Biochemist: A loop aspartate on our target, the enamine deaminase RidA, meets an arginine, a phenylalanine and a glycine of an antibody Fv all at once.

The target sequence is: MPLLRKQYPDIAPAGPTYSRSVIAGNMMFISGCTARGTDSQGKSMLEQLDVTLGRLVAVAAAEGAGPGSFAKITCFVTSIADYQLDSDRLEELFATHFQEEYPANSLIEISALAEPGLDVEVEAVVILE

The starting Fv is: VH: QVQLQESGPGLVKPSETLSLTCTVSGFPVESGSWHWVRQAPGKGLEWLGVIFGGKYPYYNTPFTSRLTISVDTSKNQFSLKLSSVTAADTAVYYCARQYEIALEHWGQGTLVTVSS VL: EIVLTQSPDFQSVTPKEKVTITCRASQSVFFSLHWYQQKPDQSPKLLIKHASTLASGIPSRFSGSGSGTDFTLTINSLEAEDAATYYCQQGESLPYTFGQGTKLEIK

Folding the sequences together gives this model.
Amino acid sequence: MPLLRKQYPDIAPAGPTYSRSVIAGNMMFISGCTARGTDSQGKSMLEQLDVTLGRLVAVAAAEGAGPGSFAKITCFVTSIADYQLDSDRLEELFATHFQEEYPANSLIEISALAEPGLDVEVEAVVILE
Amino acid sequence: QVQLQESGPGLVKPSETLSLTCTVSGFPVESGSWHWVRQAPGKGLEWLGVIFGGKYPYYNTPFTSRLTISVDTSKNQFSLKLSSVTAADTAVYYCARQYEIALEHWGQGTLVTVSS
Amino acid sequence: EIVLTQSPDFQSVTPKEKVTITCRASQSVFFSLHWYQQKPDQSPKLLIKHASTLASGIPSRFSGSGSGTDFTLTINSLEAEDAATYYCQQGESLPYTFGQGTKLEIK
């Protein structure tokens, strides 16, 4: 099975050691997105999450997949307390980006991300038609 | 449109602190990523540092002990302080706003001369 | 720290000619390489971002290419207003760094 390795520099630029997405048959693996390089880097965790989820959805859309095609996400956060600080806003973000068709989700606290001011990273698995 | 303007003294004495302010219009300074870059006369561009979201600075290695970048949200400004200056710190100083890692918007620059 | 080395340092060129400027990184910056134009007594202006994406308002005679360690800025039909110093800049790894610059003069 050939793997298709893709970049989306106008949506979520990748680094030198990974592809933004890898497609294996009908499964699309999206490497962890953050607010890196956006105006939200250094803002609150939920403001960063909004950008991050938007990037994931836009990358999937570039392959013809909608928000309901997200099978799994994994959320890496520097503080679970900050992630849960405003539960109404958190629910609103997920509802907006996934249109209430929520993926399976893991939430994990970590000590740091790649650059100062980054507080959330989310990776995804998307099912393509 | 985002606009940036540097201001501050054009002359600083050796061993004193160089202090500059960048006034931002068209975008809130507590959002975004704000950089300082300098250019010594006849030389190239030198990246000094950045502040992300008004709270998270990162300084270029030679400047870590002397450089402070900070934000004043009430005036929508960010600032540079460089302590213990010498003649080698004479340069045009630019403030800039980052968008998608590139420096999209630049101030006009202000010359700072370090001299007795 | 990632060192960017530009070539040439200086070039005297004739209008309408194709001009090529190179930038070599000491380690991979993938696509995170940007190009700036600085005319005399002016601030730098972004030309190319992400190796090949033209910045807003930049004429189509400018183009960029490359990835990893080797990058090229091309001016396909040089105009007199293109006399300037050109800098590459990497945004892959903090601290960000600039190349030493390439000065273009018009004959």

How is that site arranged?

Structural biologist: The aspartate is target D39. It forms a salt bridge with HC R97, lies against HC F27 and shares a backbone hydrogen bond with HC G32. Nearby, target P16 faces the light chain, and target P116 sits among heavy-chain aromatic rings. HC and LC mark the binder's heavy and light chains, each numbered sequentially. Every structure and change in binding here is computed, not measured.

Biochemist: Each step mutates the best design so far, the template. What does LC E92Y do?

Structural biologist: It ranks worse. In CDR-L3, LC E92 rests against target P16 and hydrogen-bonds through its backbone to target R36. The variant cannot be placed reliably, but tyrosine may be too bulky here, or the negative charge near the arginine may be missed.

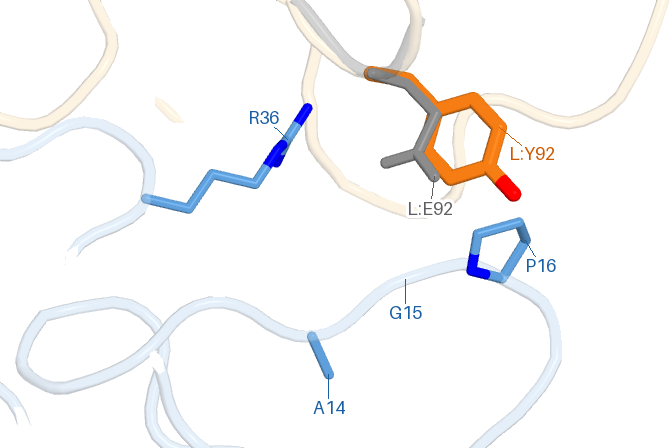
LC E92Y overlaid on the template's pose near target P16 and R36, with the old side chain gray, the new one orange and target residues blue. Dashes in these pictures mark polar contacts in a single prediction; the text counts only contacts that most of the models share.

Biochemist: And LC T53Q together with LC L94N?

Structural biologist: The pair is predicted to diminish binding. LC T53 only grazes target D10, whereas LC L94 lies against target E115 and P116. A polar asparagine probably covers a proline ring less well than leucine, though there is no dependable pose and the two mutations are not separated.

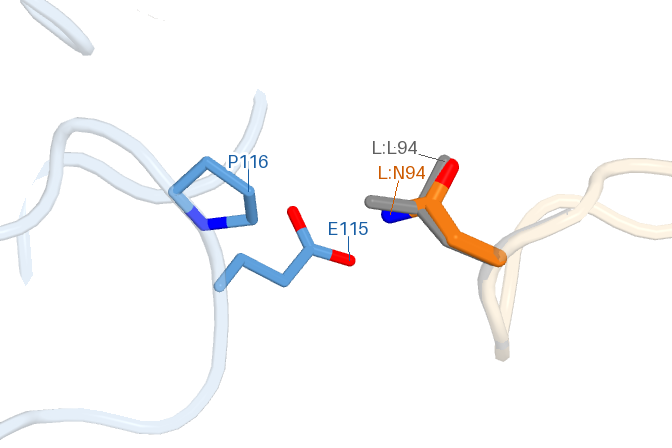
LC L94N overlaid on the template's pose, beside target E115 and P116.

Biochemist: What about two glutamines, LC F30Q and LC E92Q?

Structural biologist: That variant is a poorer predicted binder. LC F30, in CDR-L1, covers target Q7, A14, G15 and P16, and LC E92 touches the same proline. Where the glutamines would sit is uncertain, but together they remove a nonpolar ring and a charge from around one target loop.

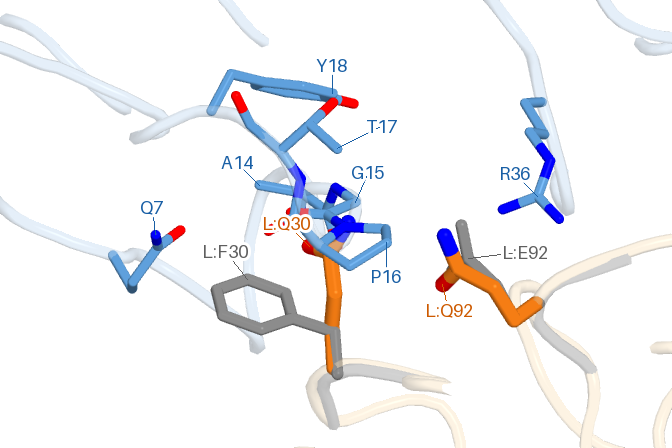
LC F30Q and LC E92Q overlaid on the template's pose, near target Q7, A14, G15, P16 and R36.

Biochemist: Suppose LC E92Q comes with HC Q98L instead?

Structural biologist: This is also predicted to be damaging. HC Q98, in CDR-H3, only brushes target G37 and D39, and the variant has no trustworthy pose. Glutamine keeps roughly the shape of LC E92, so losing the charge near target R36 is a possible cause, but the leucine could be responsible too.

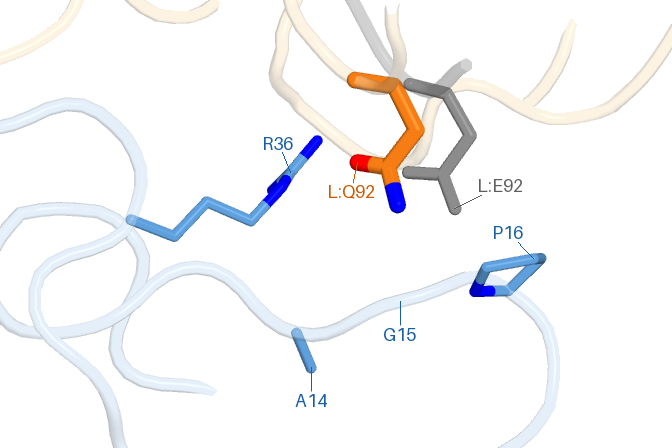
LC E92Q with target A14, G15, P16 and R36.

Biochemist: How does HC Y56F fare?

Structural biologist: It ranks worse than the template. HC Y56, in CDR-H2, lies over target G42, P116 and G117. Phenylalanine lacks only the hydroxyl, which suggests that a polar tip suits this spot. The contacts show no hydrogen bond to explain that, and the variant's placement is unresolved.

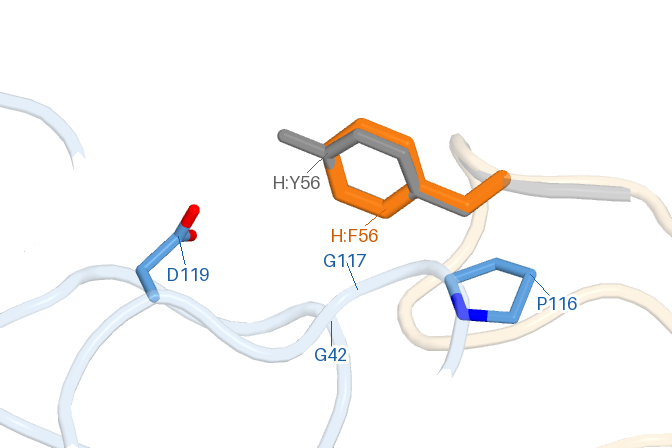
HC Y56F overlaid on the template's pose, with target G42, P116, G117 and D119.

Biochemist: And LC F30Q by itself?

Structural biologist: Alone, it is predicted to diminish binding, so the starting design remains the template. No reliable new contacts emerge. Target A14, G15 and P16 offer a largely nonpolar surface, and I infer that a polar amide matches it less well than the phenyl ring does.

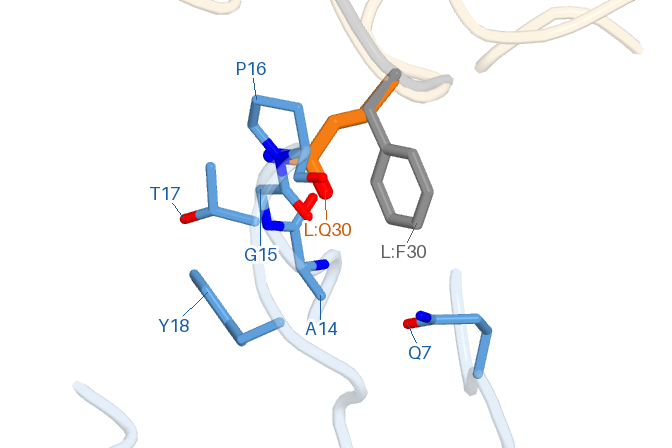
LC F30Q overlaid on the template's pose, facing target Q7, A14, G15 and P16.

Biochemist: What happens with HC Y99K and HC I101E, both in CDR-H3?

Structural biologist: They are predicted to be advantageous, and both enter the template. HC I101 makes only glancing contact with target G37, while the glutamate forms a salt bridge with target R36. HC Y99 skims target D39, and the lysine has no lasting partner. The new charge pair is the likelier explanation, although this step does not isolate it.

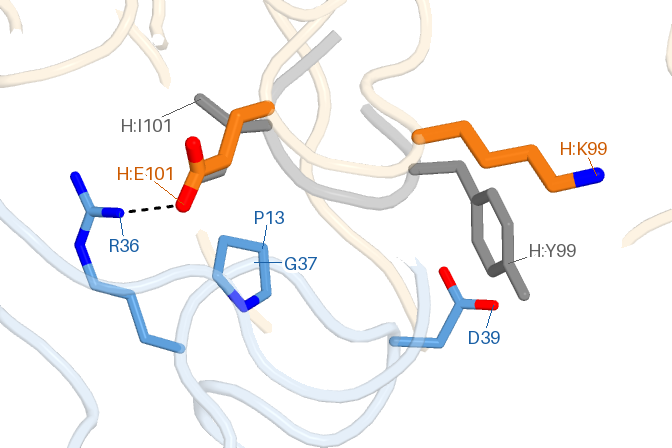
HC I101E and HC Y99K with target P13, R36, G37 and D39.

Biochemist: On that template, what do HC R97Y and LC L94I give?

Structural biologist: A far poorer predicted binder, with no settled pose. Tyrosine cannot reproduce the salt bridge from HC R97 to target D39, which is plausibly the larger loss. Isoleucine also changes the shape of LC 94, where leucine touches target E115, so it may contribute.

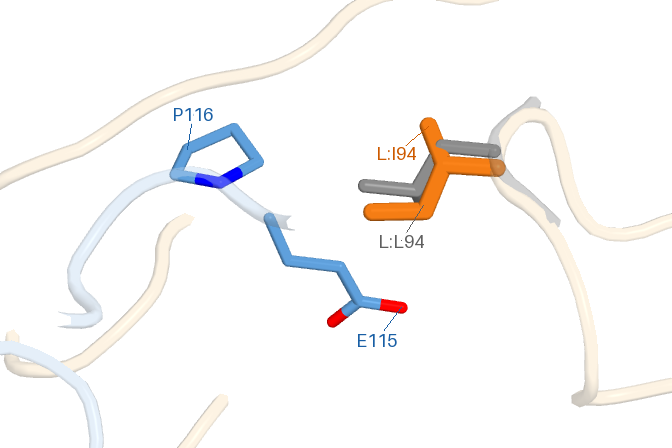
LC L94I beside target E115 and P116.

Biochemist: How about LC S28Y with LC E92P?

Structural biologist: That combination ranks far worse. LC S28 is at the fringe of target P16, where tyrosine adds considerable bulk. Proline removes the charge at LC 92 and constrains a backbone that hydrogen-bonds to target R36. Either could disturb the fit, and the modelled complex is too uncertain to say which does.

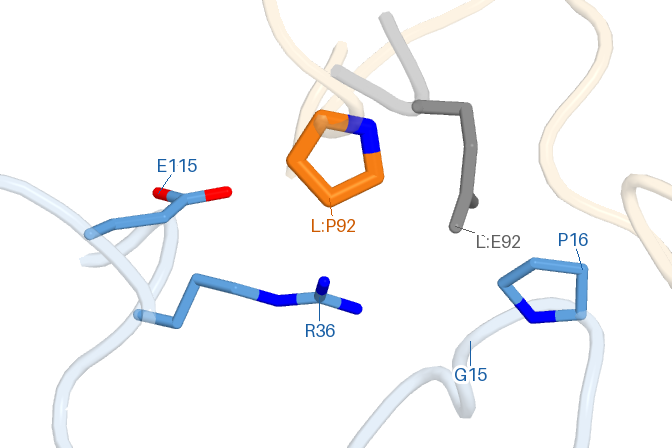
LC E92P with target G15, P16, R36 and E115.

Biochemist: And HC F52I combined with LC L94F?

Structural biologist: Those are predicted to be severely damaging. HC F52 lies against target Q41 and P116, and LC L94 against the neighbouring target E115. The variant has no convincing placement. Isoleucine may leave a gap where the flat ring sits, while the added phenylalanine may crowd the same target loop.

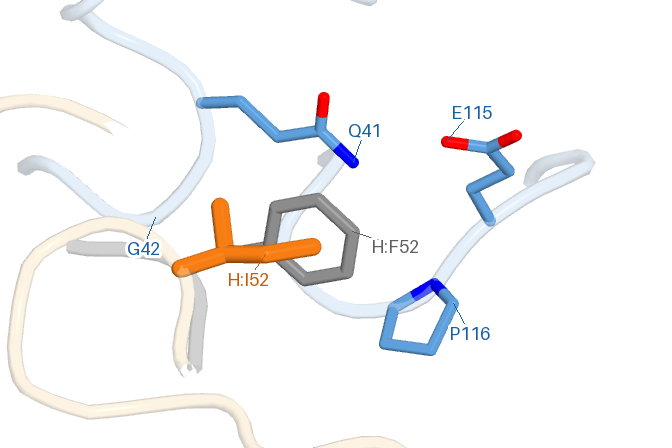
HC F52I overlaid on the template's pose, near target Q41, G42, E115 and P116.

Biochemist: What of HC E30D with HC K99Y, which restores the tyrosine?

Structural biologist: This step ranks better, and its product becomes the template. HC E30, in CDR-H1, scarcely reaches target K43, and neither the aspartate nor either residue at HC 99 holds a steady target contact. Next door, HC S31 trades its hydrogen bond with target K43 for one to the backbone of target D39. A subtle loop adjustment may be involved, but direct contacts credit neither mutation.

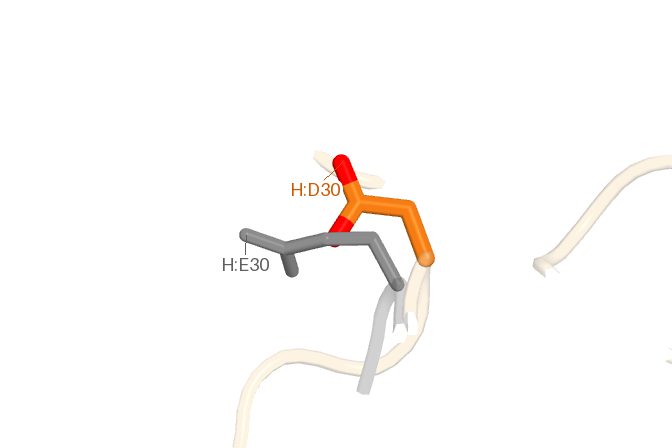
HC E30D, with no target residue close enough to be drawn.

Biochemist: Back in CDR-L1, what does LC F30L do?

Structural biologist: It is predicted to boost binding greatly, and it is carried forward. Leucine covers the same target residues as phenylalanine: Q7, A14, G15 and P16. Around it, LC F31 gains contact with target Q7 and LC T53 gains a hydrogen bond to target D10, while LC L94 loses touch with target P116. A smaller side chain may let the neighbouring loops settle closer. Given the glutamine result, it apparently needs to stay nonpolar as well.

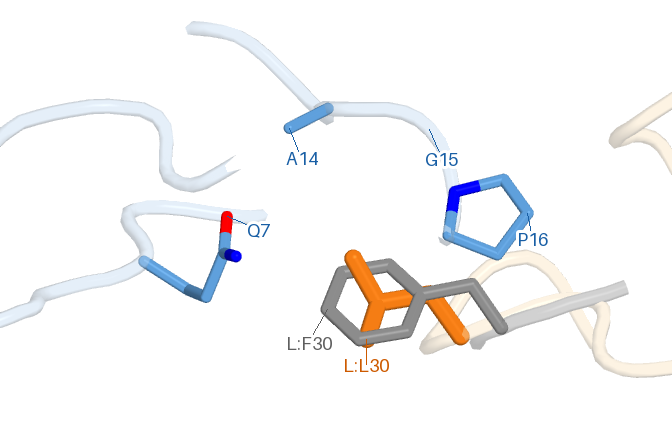
LC F30L against target Q7, A14, G15 and P16.

Biochemist: What follows from HC E101D plus LC G91L?

Structural biologist: The variant ranks worse. In the current template, HC E101 touches target P13 and G37, shares a backbone hydrogen bond with that glycine, and now makes its salt bridge with target R55. Aspartate keeps only the backbone bond. LC 91 retains its own backbone bond to target R36, while LC L94 regains target P116 and LC Y96 gains a hydrogen bond to target E115. The shorter acid probably lacks the reach, though a cost from the new leucine cannot be excluded.

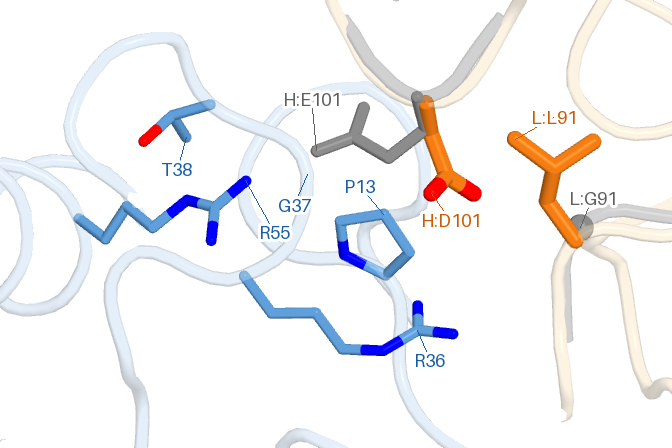
HC E101D and LC G91L with target P13, R36, G37, T38 and R55.

Biochemist: And HC Q98L alongside LC F31Y?

Structural biologist: They are predicted to be tolerated, ranking about level with the template, which stays unchanged. Leucine settles against target G37, where glutamine only brushes target G37 and D39. Tyrosine meets target Q7 and P9 just as LC F31 does, so either ring seems to serve, unless the two mutations offset each other.

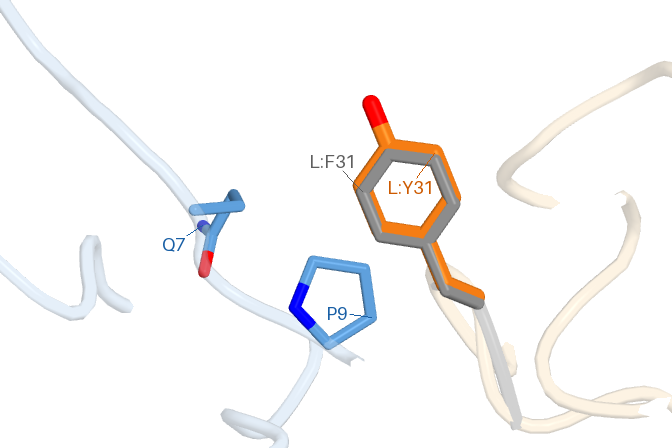
LC F31Y beside target Q7 and P9.

Biochemist: What does HC G53T do in CDR-H2?

Structural biologist: It is predicted to diminish binding sharply. The glycine shares a backbone hydrogen bond with target Q41. Threonine instead bonds to the backbone of target G42 and presses on target G42 and K43. HC Q98 gains a bond to the backbone of target G37, but HC S31 loses both its bond to target D39 and its contact with target K43. The added side chain seems to displace a close backbone fit that its new contacts cannot replace.

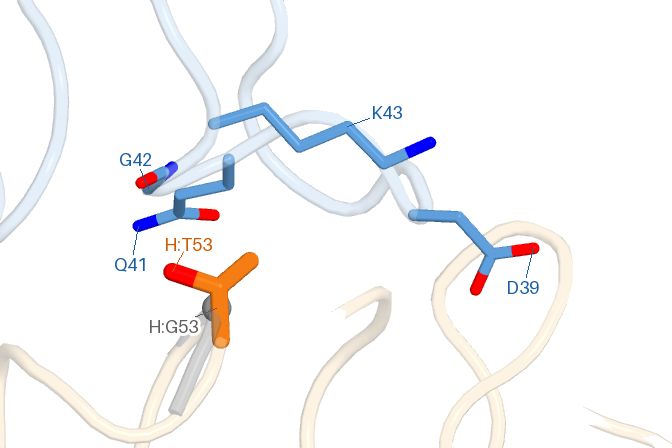
HC G53T with target D39, Q41, G42 and K43.

Biochemist: And at the adjacent position, HC F52K?

Structural biologist: That makes a much poorer predicted binder. The ring against target Q41 and P116 is gone, and the lysine variant cannot be positioned with confidence. A flexible, charged chain is presumably a poor substitute for a flat face against proline, which is consistent with the step containing HC F52I.

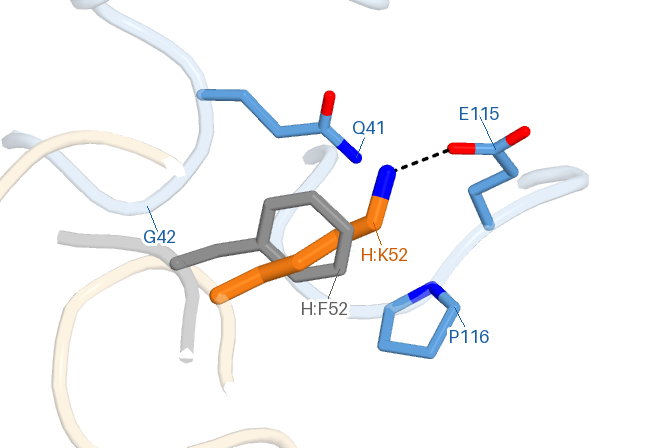
HC F52K with target Q41, G42, E115 and P116.

Biochemist: Which design comes out best overall?

Structural biologist: The one carrying HC E30D, HC I101E and LC F30L, with HC 99 back at tyrosine. It ranks far better than the start, and its interface is predicted with confidence.

Its sequence is: VH: QVQLQESGPGLVKPSETLSLTCTVSGFPVDSGSWHWVRQAPGKGLEWLGVIFGGKYPYYNTPFTSRLTISVDTSKNQFSLKLSSVTAADTAVYYCARQYEEALEHWGQGTLVTVSS VL: EIVLTQSPDFQSVTPKEKVTITCRASQSVLFSLHWYQQKPDQSPKLLIKHASTLASGIPSRFSGSGSGTDFTLTINSLEAEDAATYYCQQGESLPYTFGQGTKLEIK

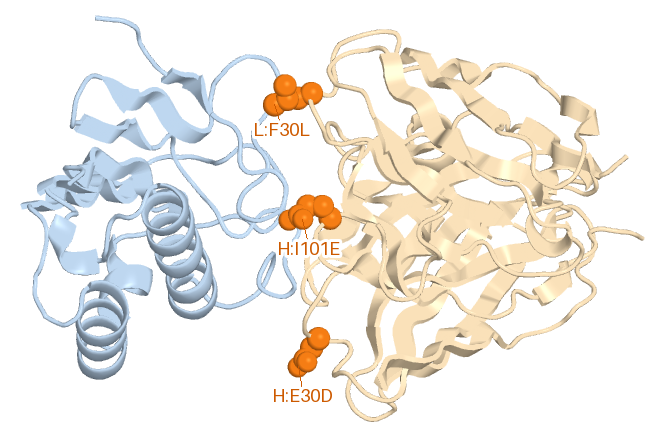
The whole final complex, with the target pale blue, the binder pale orange and side chains that differ from the start as orange spheres.

Biochemist: So what does this target want from a binder?

Structural biologist: The predictions favor complementary charges in CDR-H3: HC R97 for target D39, and a glutamate at HC 101, long enough to reach target R36 or R55. Both preferences rest on paired mutations. Around target P116 they favor aromatic rings, HC F52 and HC Y56 with its hydroxyl, while glycine at HC 53 allows a backbone bond to target Q41. Over target A14 to P16 they favor a compact, nonpolar leucine at LC 30, with LC E92 kept beside target P16 and R36.

They argue against glutamine at LC 30, lysine at HC 52, threonine at HC 53 and tyrosine at LC 92. With less certainty, they also discourage shortening HC E101, putting proline at LC 92 or replacing LC L94.